Q: One arginine on the target is met by serine, leucine, aspartate and glutamate side chains from the binder. What kind of site surrounds it? The target is a phage tail assembly protein, and the binder is a 69-residue minibinder.

Target sequence: MALEKFHFEASDGTTLDVHYMMDKLSYKKMRKIRKDYLGDSEAQGDALLEAALDKDELNKVENLSMRDFNAFMSGWSESEDVELGESSK

Starting binder sequence: MSEKEKLLKELSDLLDEMHEKAEKLGPDASIVAQALEMKIQVVLFLDPSKKSIKKAIKEVQKLIKEYFN

Predicted structure:
Amino acid sequence: MALEKFHFEASDGTTLDVHYMMDKLSYKKMRKIRKDYLGDSEAQGDALLEAALDKDELNKVENLSMRDFNAFMSGWSESEDVELGESSK
Amino acid sequence: MSEKEKLLKELSDLLDEMHEKAEKLGPDASIVAQALEMKIQVVLFLDPSKKSIKKAIKEVQKLIKEYFN
Repeated sequence: MALEKFHFEASDGTTLDVHYMMDKLSYKKMRKIRKDYLGDSEAQGDALLEAALDKDELNKVENLSMRDFNAFMSGWSESEDVELGESSK
Repeated sequence: MSEKEKLLKELSDLLDEMHEKAEKLGPDASIVAQALEMKIQVVLFLDPSKKSIKKAIKEVQKLIKEYFN
């Protein structure tokens, strides 16, 4: 069980501990999201989040401020694990 | 079809081509292709501008031409 998770703490104190996107999204699922929603920012974002997060995680992300949401998405998509989590951000 | 929609269609077709070529080259190339597409989808989700779409097209074309040819 690989188990390294992306740890994120929002400015309002919300914490998220989620698997990295590369560990949750298969090529097949990424292609389906692209075919269905590429260019429809809201729908694409919803599809990416729903594919990689469970319901509790999704609820936390959906309630983040836009600043915290952008920070979460950037860190989450860059595959920053514990060995690399202190490098750049 | 708008220019943005044409660019998105072009990008989508290039991504299909990228993955097809990567599969012929092997699993290491497929991983690189998957990582690039993930970054592109996140970038376009966060900034769906024509500029971002054009940049993504160039990055995929560069990968295909220089590494997957």

A: That is the target's Arg34, which forms a positively charged patch with Arg31 and Lys35, facing binder helix 1. Binder helix 2 lies along a greasier surface that includes the target's Met21, Met22, Met30, Phe69 and Met73. All structures and binding effects discussed here are computed, and none is measured.

Q: What happens with p.Leu8His and p.Lys9Ile?

A: In binder helix 1, Leu8 rests against the target's Leu38 and Gly39, while Lys9 has no lasting contact. The pair is predicted to strengthen binding, so this design becomes the parent, the one that further mutations build on. His8 keeps the same partners and Ile9 grazes the target's Leu38. These small differences do not explain the gain or show which mutation supplies it.

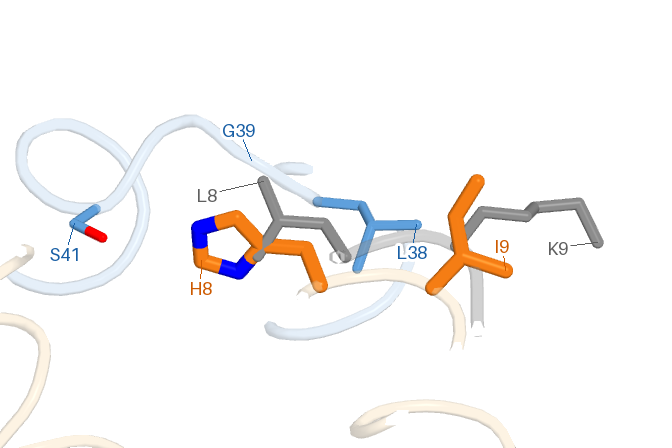
The p.Leu8His and p.Lys9Ile mutations, with old side chains gray, new ones orange, and target Leu38, Gly39 and Ser41 blue. In every panel, a dashed line is a polar contact in that particular model; the text goes by what most predictions agree on, which may be fewer bonds.

Q: What about p.Ile31Val with p.Met38Phe, in helix 2?

A: Ile31 only brushes the target's Met22 and Asp81, whereas Met38 sits against its Met21, Met22, Met30 and Ser77. Computed binding is about level, and the parent stays. Phe38 trades target Ser77 for Leu25, but neighbouring binder residues lose contacts with target Met22 and Met30. The ring may cost as much as it adds.

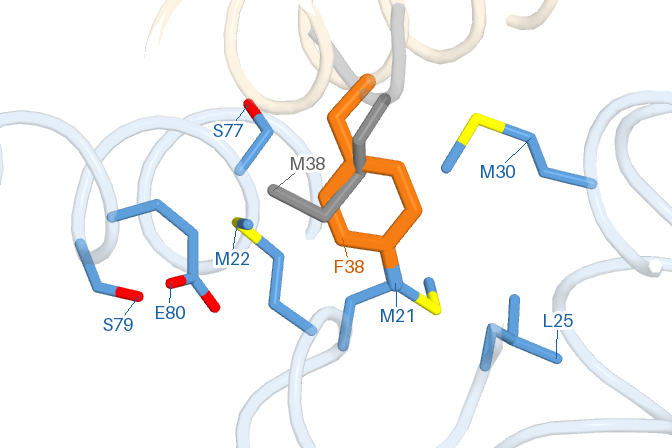
The p.Met38Phe mutation near target Met21, Met22, Leu25 and Met30.

Q: And p.His8Asn with p.Met38Leu?

A: His8 lies against the target's Leu38 and Gly39, and Met38 against its methionine cluster. Predicted binding hardly moves, so neither mutation is kept. Asn8 touches only target Gly39, while the new leucine still reaches target Met21, Met22 and Met30, apparently a fair substitute for methionine.

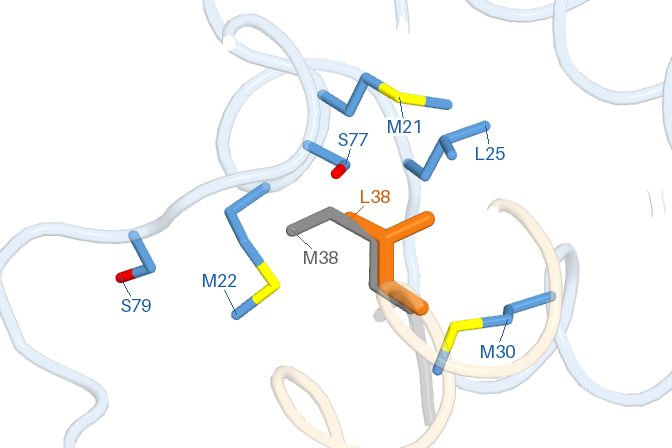
The p.Met38Leu mutation among target Met21, Met22, Met30 and Ser77.

Q: How do p.Asp16Asn and p.Val42Glu fare?

A: Asp16 forms salt bridges with the target's Arg31, Arg34 and Lys35, and Val42 nestles against its Met21, Met73 and Ser77. The modelled interaction gets far weaker, and the design is dropped. No reliable bound arrangement emerges, so there are no new contacts to read. Removing a complementary charge and putting a carboxylate in a greasy spot could each be responsible.

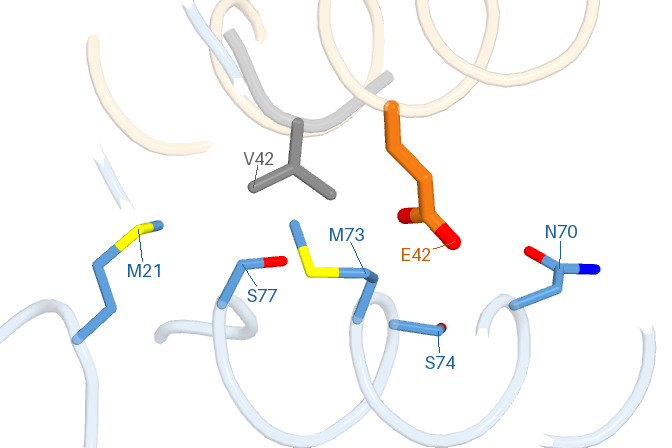
The p.Val42Glu mutation facing target Met21, Met73 and Ser77.

Q: What does p.Ser12Asp do alone?

A: Ser12 hydrogen-bonds to the target's Arg34 and Lys35. The design is about even with the parent by the score and is not adopted. Asp12 forms salt bridges with both residues and touches target Leu38, but the binder's Gln41 loses its hydrogen bond to the backbone of target Met30, which may offset the attraction.

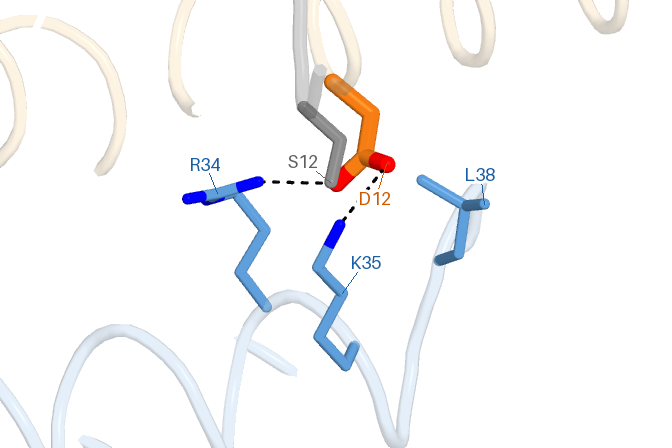
The p.Ser12Asp mutation beside target Arg34, Lys35 and Leu38.

Q: And p.Glu66Asp?

A: Glu66, in binder helix 3, has no steady partner on the target. Computed binding stays much the same, and the parent stands. Asp66 finds no partner either, which probably explains why shortening the side chain matters little.

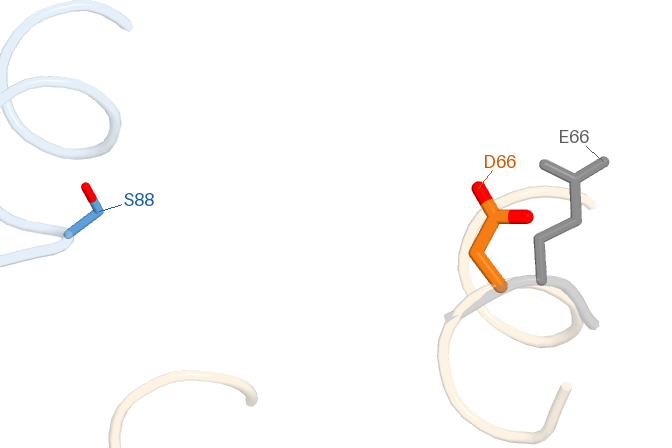
The p.Glu66Asp mutation with target Ser88.

Q: What comes of combining p.Val32Ala, p.Phe45Tyr and p.Tyr67Gln?

A: Of these, only Phe45 is steadily engaged, against the target's Glu42, Gly45, Leu49, Phe69 and Met73. Predicted binding is essentially unchanged, and none is retained. Tyr45 keeps those contacts and hydrogen-bonds to target Asp46, while Ala32 and Gln67 merely skim the target. Contacts lost elsewhere, with its Met22 and Met30, may cancel the new bond.

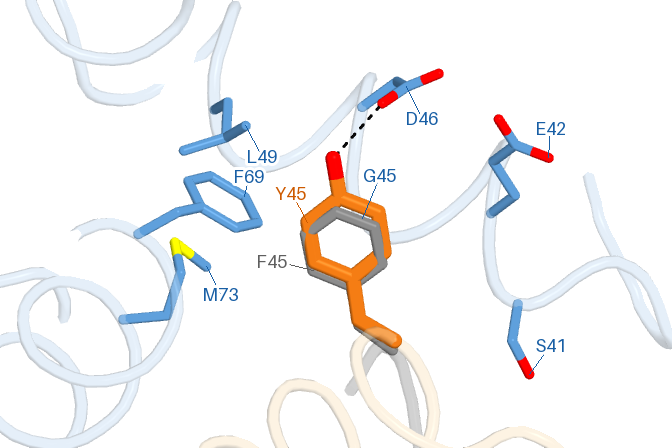
The p.Phe45Tyr mutation near target Glu42, Asp46, Phe69 and Met73.

Q: How about p.Gln34Leu?

A: Gln34 leans on the target's Met22, Tyr27 and Met30. The modelled interaction holds steady, so glutamine stays. Leucine touches the same residues, suggesting that the amide is not essential and extra greasiness adds little.

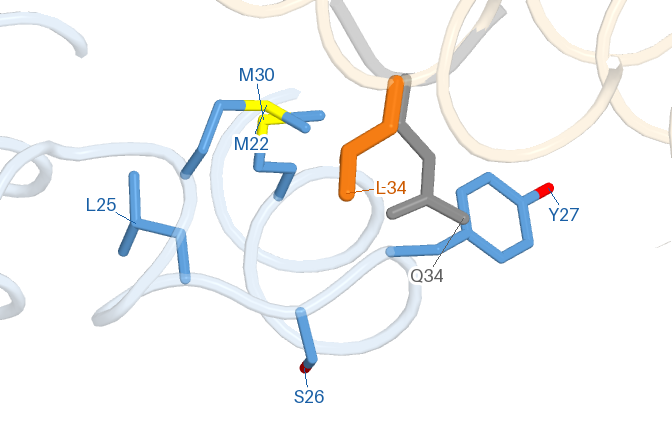
The p.Gln34Leu mutation against target Met22, Tyr27 and Met30.

Q: And p.Leu44Met?

A: Leu44 makes only glancing contact with the target's Ser41. The score scarcely separates this design from the parent, which remains. Methionine is just as peripheral and seems to have nothing more to grip.

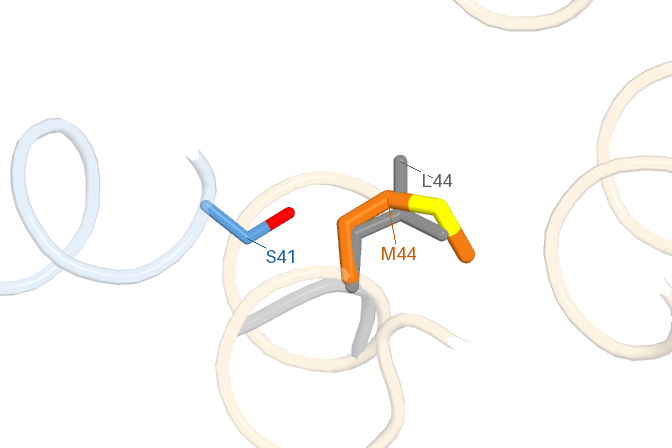
The p.Leu44Met mutation beside target Ser41.

Q: What if p.Ser12Asp, p.Ile31Arg and p.Met38Leu come together?

A: In the parent, Ser12 hydrogen-bonds to target Arg34 and Lys35, Ile31 brushes target Met22 and Asp81, and Met38 meets the methionine cluster. Computed binding goes up, making this the new parent. Asp12 forms salt bridges with target Arg34 and Lys35, Arg31 remains a marginal contact, and the binder's Leu38 rests on target Met21 and Met22. Better charge pairing is a plausible contributor, but Asp12 alone makes no clear difference, so the gain belongs to the combination.

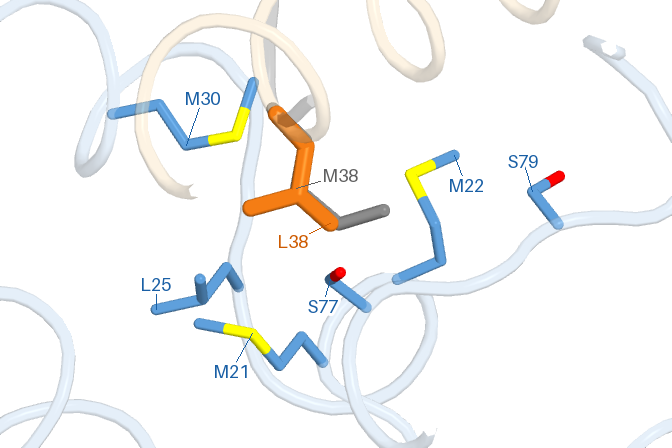
The p.Met38Leu mutation with target Met21, Met22, Leu25 and Met30.

Q: What is the effect of p.Asp12Glu, p.Leu15Glu and p.Gln34Ile?

A: Asp12 pairs with the target's Arg34 and Lys35, Leu15 lies along its Arg34, and Gln34 now touches just its Tyr27. This design is far inferior by the score and is discarded. Glu15 gains a salt bridge to Arg34, but Glu12 gives up the basic patch for hydrogen bonds to target Gln44 and the Gly39 backbone. Ile34 adds contacts with target Met22 and Met30. The lost pairing at position 12 could be to blame, as could the charge replacing Leu15 or the branching of isoleucine next to the helix backbone.

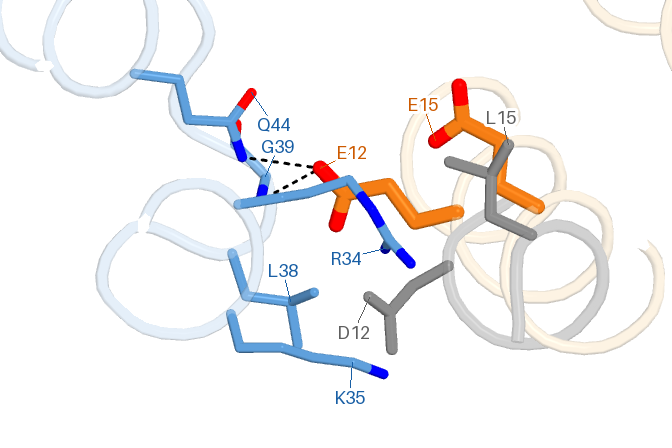
The p.Asp12Glu and p.Leu15Glu mutations near target Arg34, Lys35, Gly39 and Gln44.

Q: What does p.Arg31Leu do?

A: The binder's Arg31 only skims target Met22 and Asp81. Predicted binding is about the same, and arginine stays. Leucine settles against Met22, a contact that appears to be worth little.

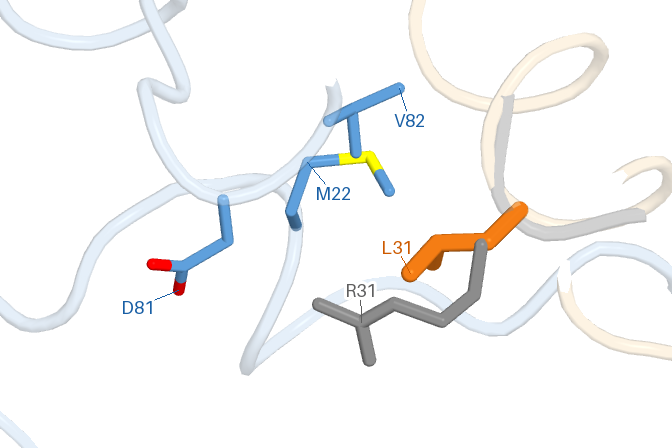
The p.Arg31Leu mutation beside target Met22, Asp81 and Val82.

Q: And p.Arg31Ile, which restores the starting residue?

A: It replaces the same lightly engaged arginine. Again computed binding barely shifts, and the parent is unchanged. Ile31 rests against target Asp81. This suggests that the parent's advantage comes mainly from its Asp12 and Leu38 together, with no real need for arginine.

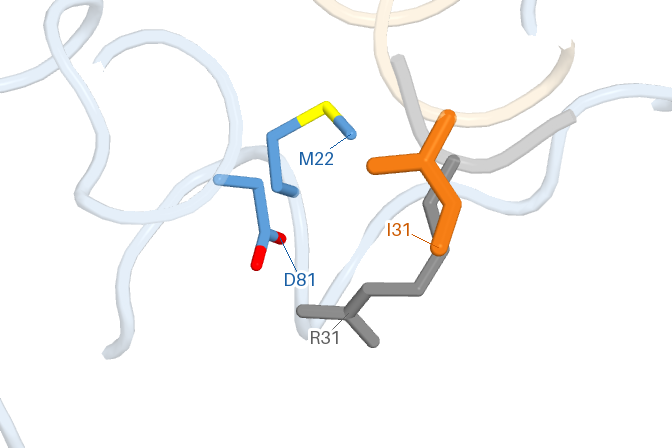
The p.Arg31Ile mutation with target Met22 and Asp81.

Q: How does p.Gln41Met turn out?

A: In this parent, Gln41 touches the target's Leu48 and lacks the hydrogen bonds it makes in the starting design. The modelled interaction gets stronger, and the mutation is carried forward. Met41 reaches target Met30, Arg34 and Gln44 as well as Leu48. A flexible, nonpolar side chain probably fills this space better than an amide without a partner.

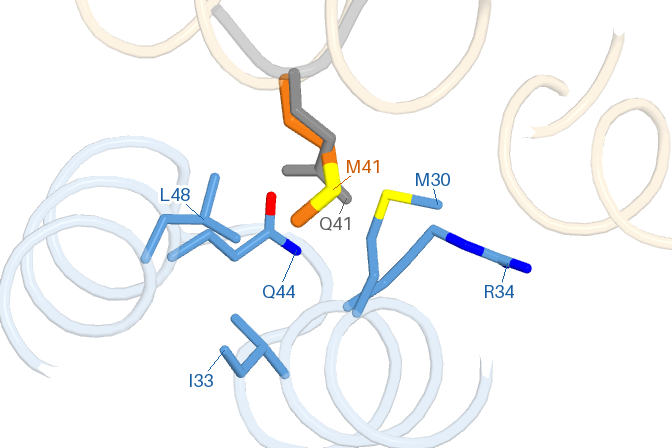
The p.Gln41Met mutation among target Met30, Arg34, Gln44 and Leu48.

Q: What about p.His19Ile, p.Gln34Val and p.Glu59His?

A: His19 and Gln34 both touch the target's Tyr27, while Glu59 has no lasting contact. Predicted binding is much weaker, so the set is rejected. Ile19 and Val34 still reach Tyr27 and His59 stays unengaged, but the binder's Asp12 loses target Lys35, and its Met41 loses target Met30, as though the binder has shifted. Valine, like the earlier isoleucine at 34, branches at its beta carbon, unlike the tolerated leucine. That is suggestive, although neither beta-branched residue is tested alone.

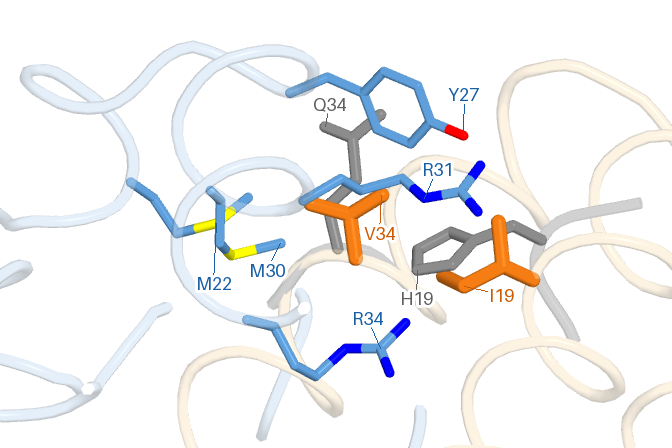
The p.Gln34Val and p.His19Ile mutations near target Met22, Tyr27 and Met30.

Q: What happens with p.Phe45Ala?

A: Phe45 spans the target's Glu42, Gly45, Leu49, Phe69 and Met73. The design roughly ties with the parent by the score, and phenylalanine stays. Ala45 just grazes target Ser41, Glu42 and Gly45. Elsewhere, binder Asp16 gains a salt bridge to target Arg31, and binder Gln34 reaches target Met22 and Met30. Either these compensate or the ring contributes less than its contacts imply.

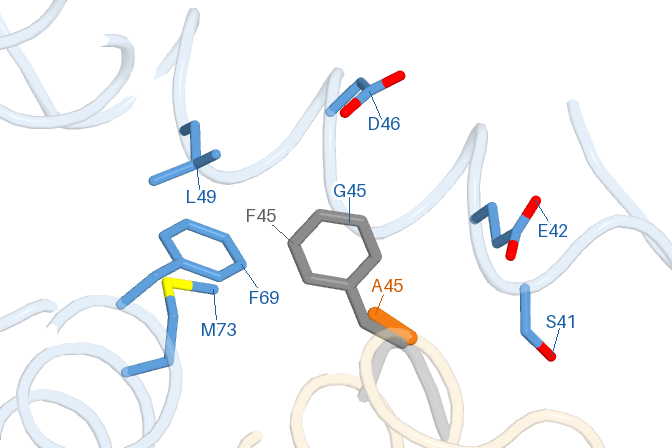
The p.Phe45Ala mutation facing target Glu42, Gly45, Phe69 and Met73.

Q: And p.Leu36Phe, p.Phe45Ile and p.Leu63Val together?

A: Leu36 brushes the target's Val82, Phe45 covers the patch just described, and Leu63 has no steady partner. There is no clear change in computed binding, and none is adopted. Phe36 and Val63 behave like their predecessors, while Ile45 keeps only target Gly45. Once more, the ring at 45 looks dispensable.

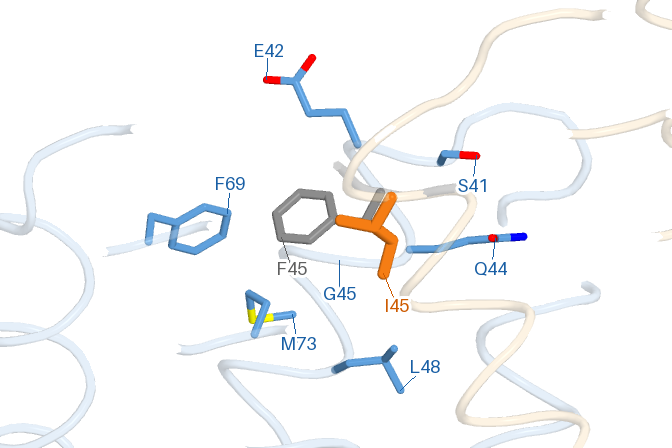
The p.Phe45Ile mutation near target Gly45, Leu48, Phe69 and Met73.

Q: What does p.Glu37Ser do?

A: Glu37 lies against the target's Met30 and Arg34 and forms a salt bridge with the arginine. The mutation is predicted to strengthen binding and joins the parent. Ser37 touches only Met30, while binder Asp16 gains a salt bridge to target Arg31, and binder Lys39 hydrogen-bonds to the backbone of target Ser74. With the binder's Asp12 and Asp16 already serving Arg34, the glutamate may be redundant, and a smaller residue may let the helices settle better.

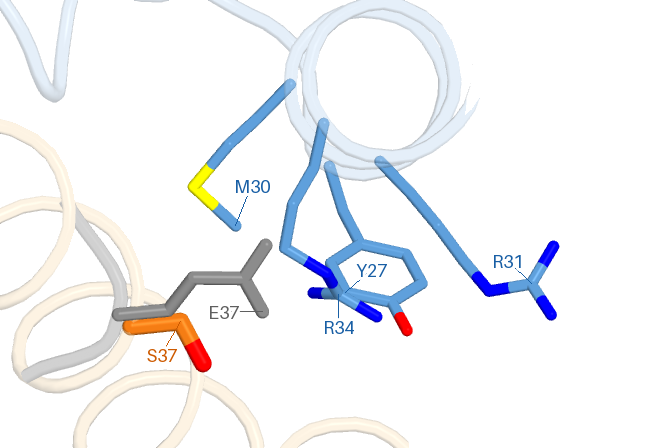
The p.Glu37Ser mutation beside target Met30, Arg31 and Arg34.

Q: And p.Asp16Trp?

A: Asp16 pairs with the target's Arg31, Arg34 and Lys35. Computed binding goes down sharply, so aspartate stays. Trp16 lies against target Tyr27 and Arg31 but cannot form salt bridges. Since this mutation comes alone, the loss traces to position 16, most likely to the missing charge, though bulk may add to it. That also fits the earlier design containing Asn16.

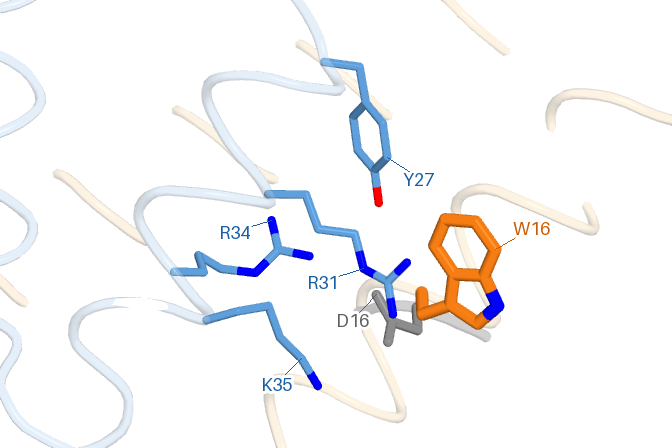
The p.Asp16Trp mutation with target Tyr27, Arg31, Arg34 and Lys35.

Q: Which design comes out best overall?

A: The one carrying p.Leu8His, p.Lys9Ile, p.Ser12Asp, p.Ile31Arg, p.Glu37Ser, p.Met38Leu and p.Gln41Met. Its predicted binding is far stronger than that of the starting design, and its interface is modelled with confidence.

Final binder sequence: MSEKEKLHIELDDLLDEMHEKAEKLGPDASRVAQALSLKIMVVLFLDPSKKSIKKAIKEVQKLIKEYFN

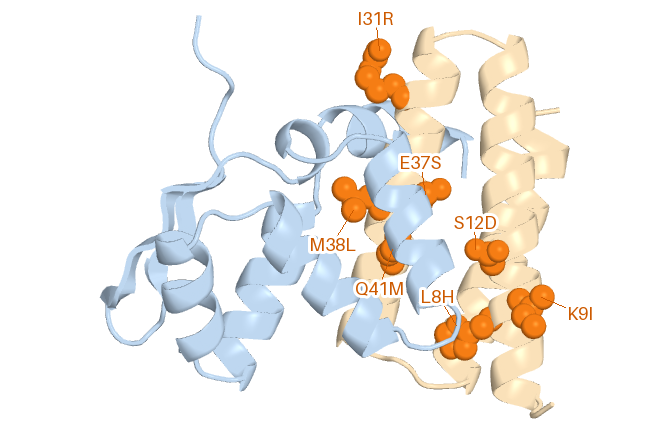
The whole final complex, with the target pale blue, the binder pale orange and side chains that differ from the start as orange spheres.

Q: So what does this target want from a binder?

A: On binder helix 1, the predictions favor aspartates at 12 and especially 16, facing the target's basic patch around Arg34, with Leu15 alongside and His19 against target Tyr27. On helix 2, they favor nonpolar side chains against the methionine-rich surface: methionine at 41, leucine at 38 in combination with Asp12, and the retained valine at 42. A small serine suits position 37 better than glutamate. Positions 31 and 45 tolerate varied side chains, and conservative swaps at 44 and 66 matter little.

The clearest thing to avoid is replacing the binder's Asp16. Glutamate at 12, 15 or 42, isoleucine at 19 and beta-branched residues at 34 are also suspect, though each appears only alongside other mutations. An added contact does not reliably improve predicted binding, so each side chain needs judging by its effect on the whole interface.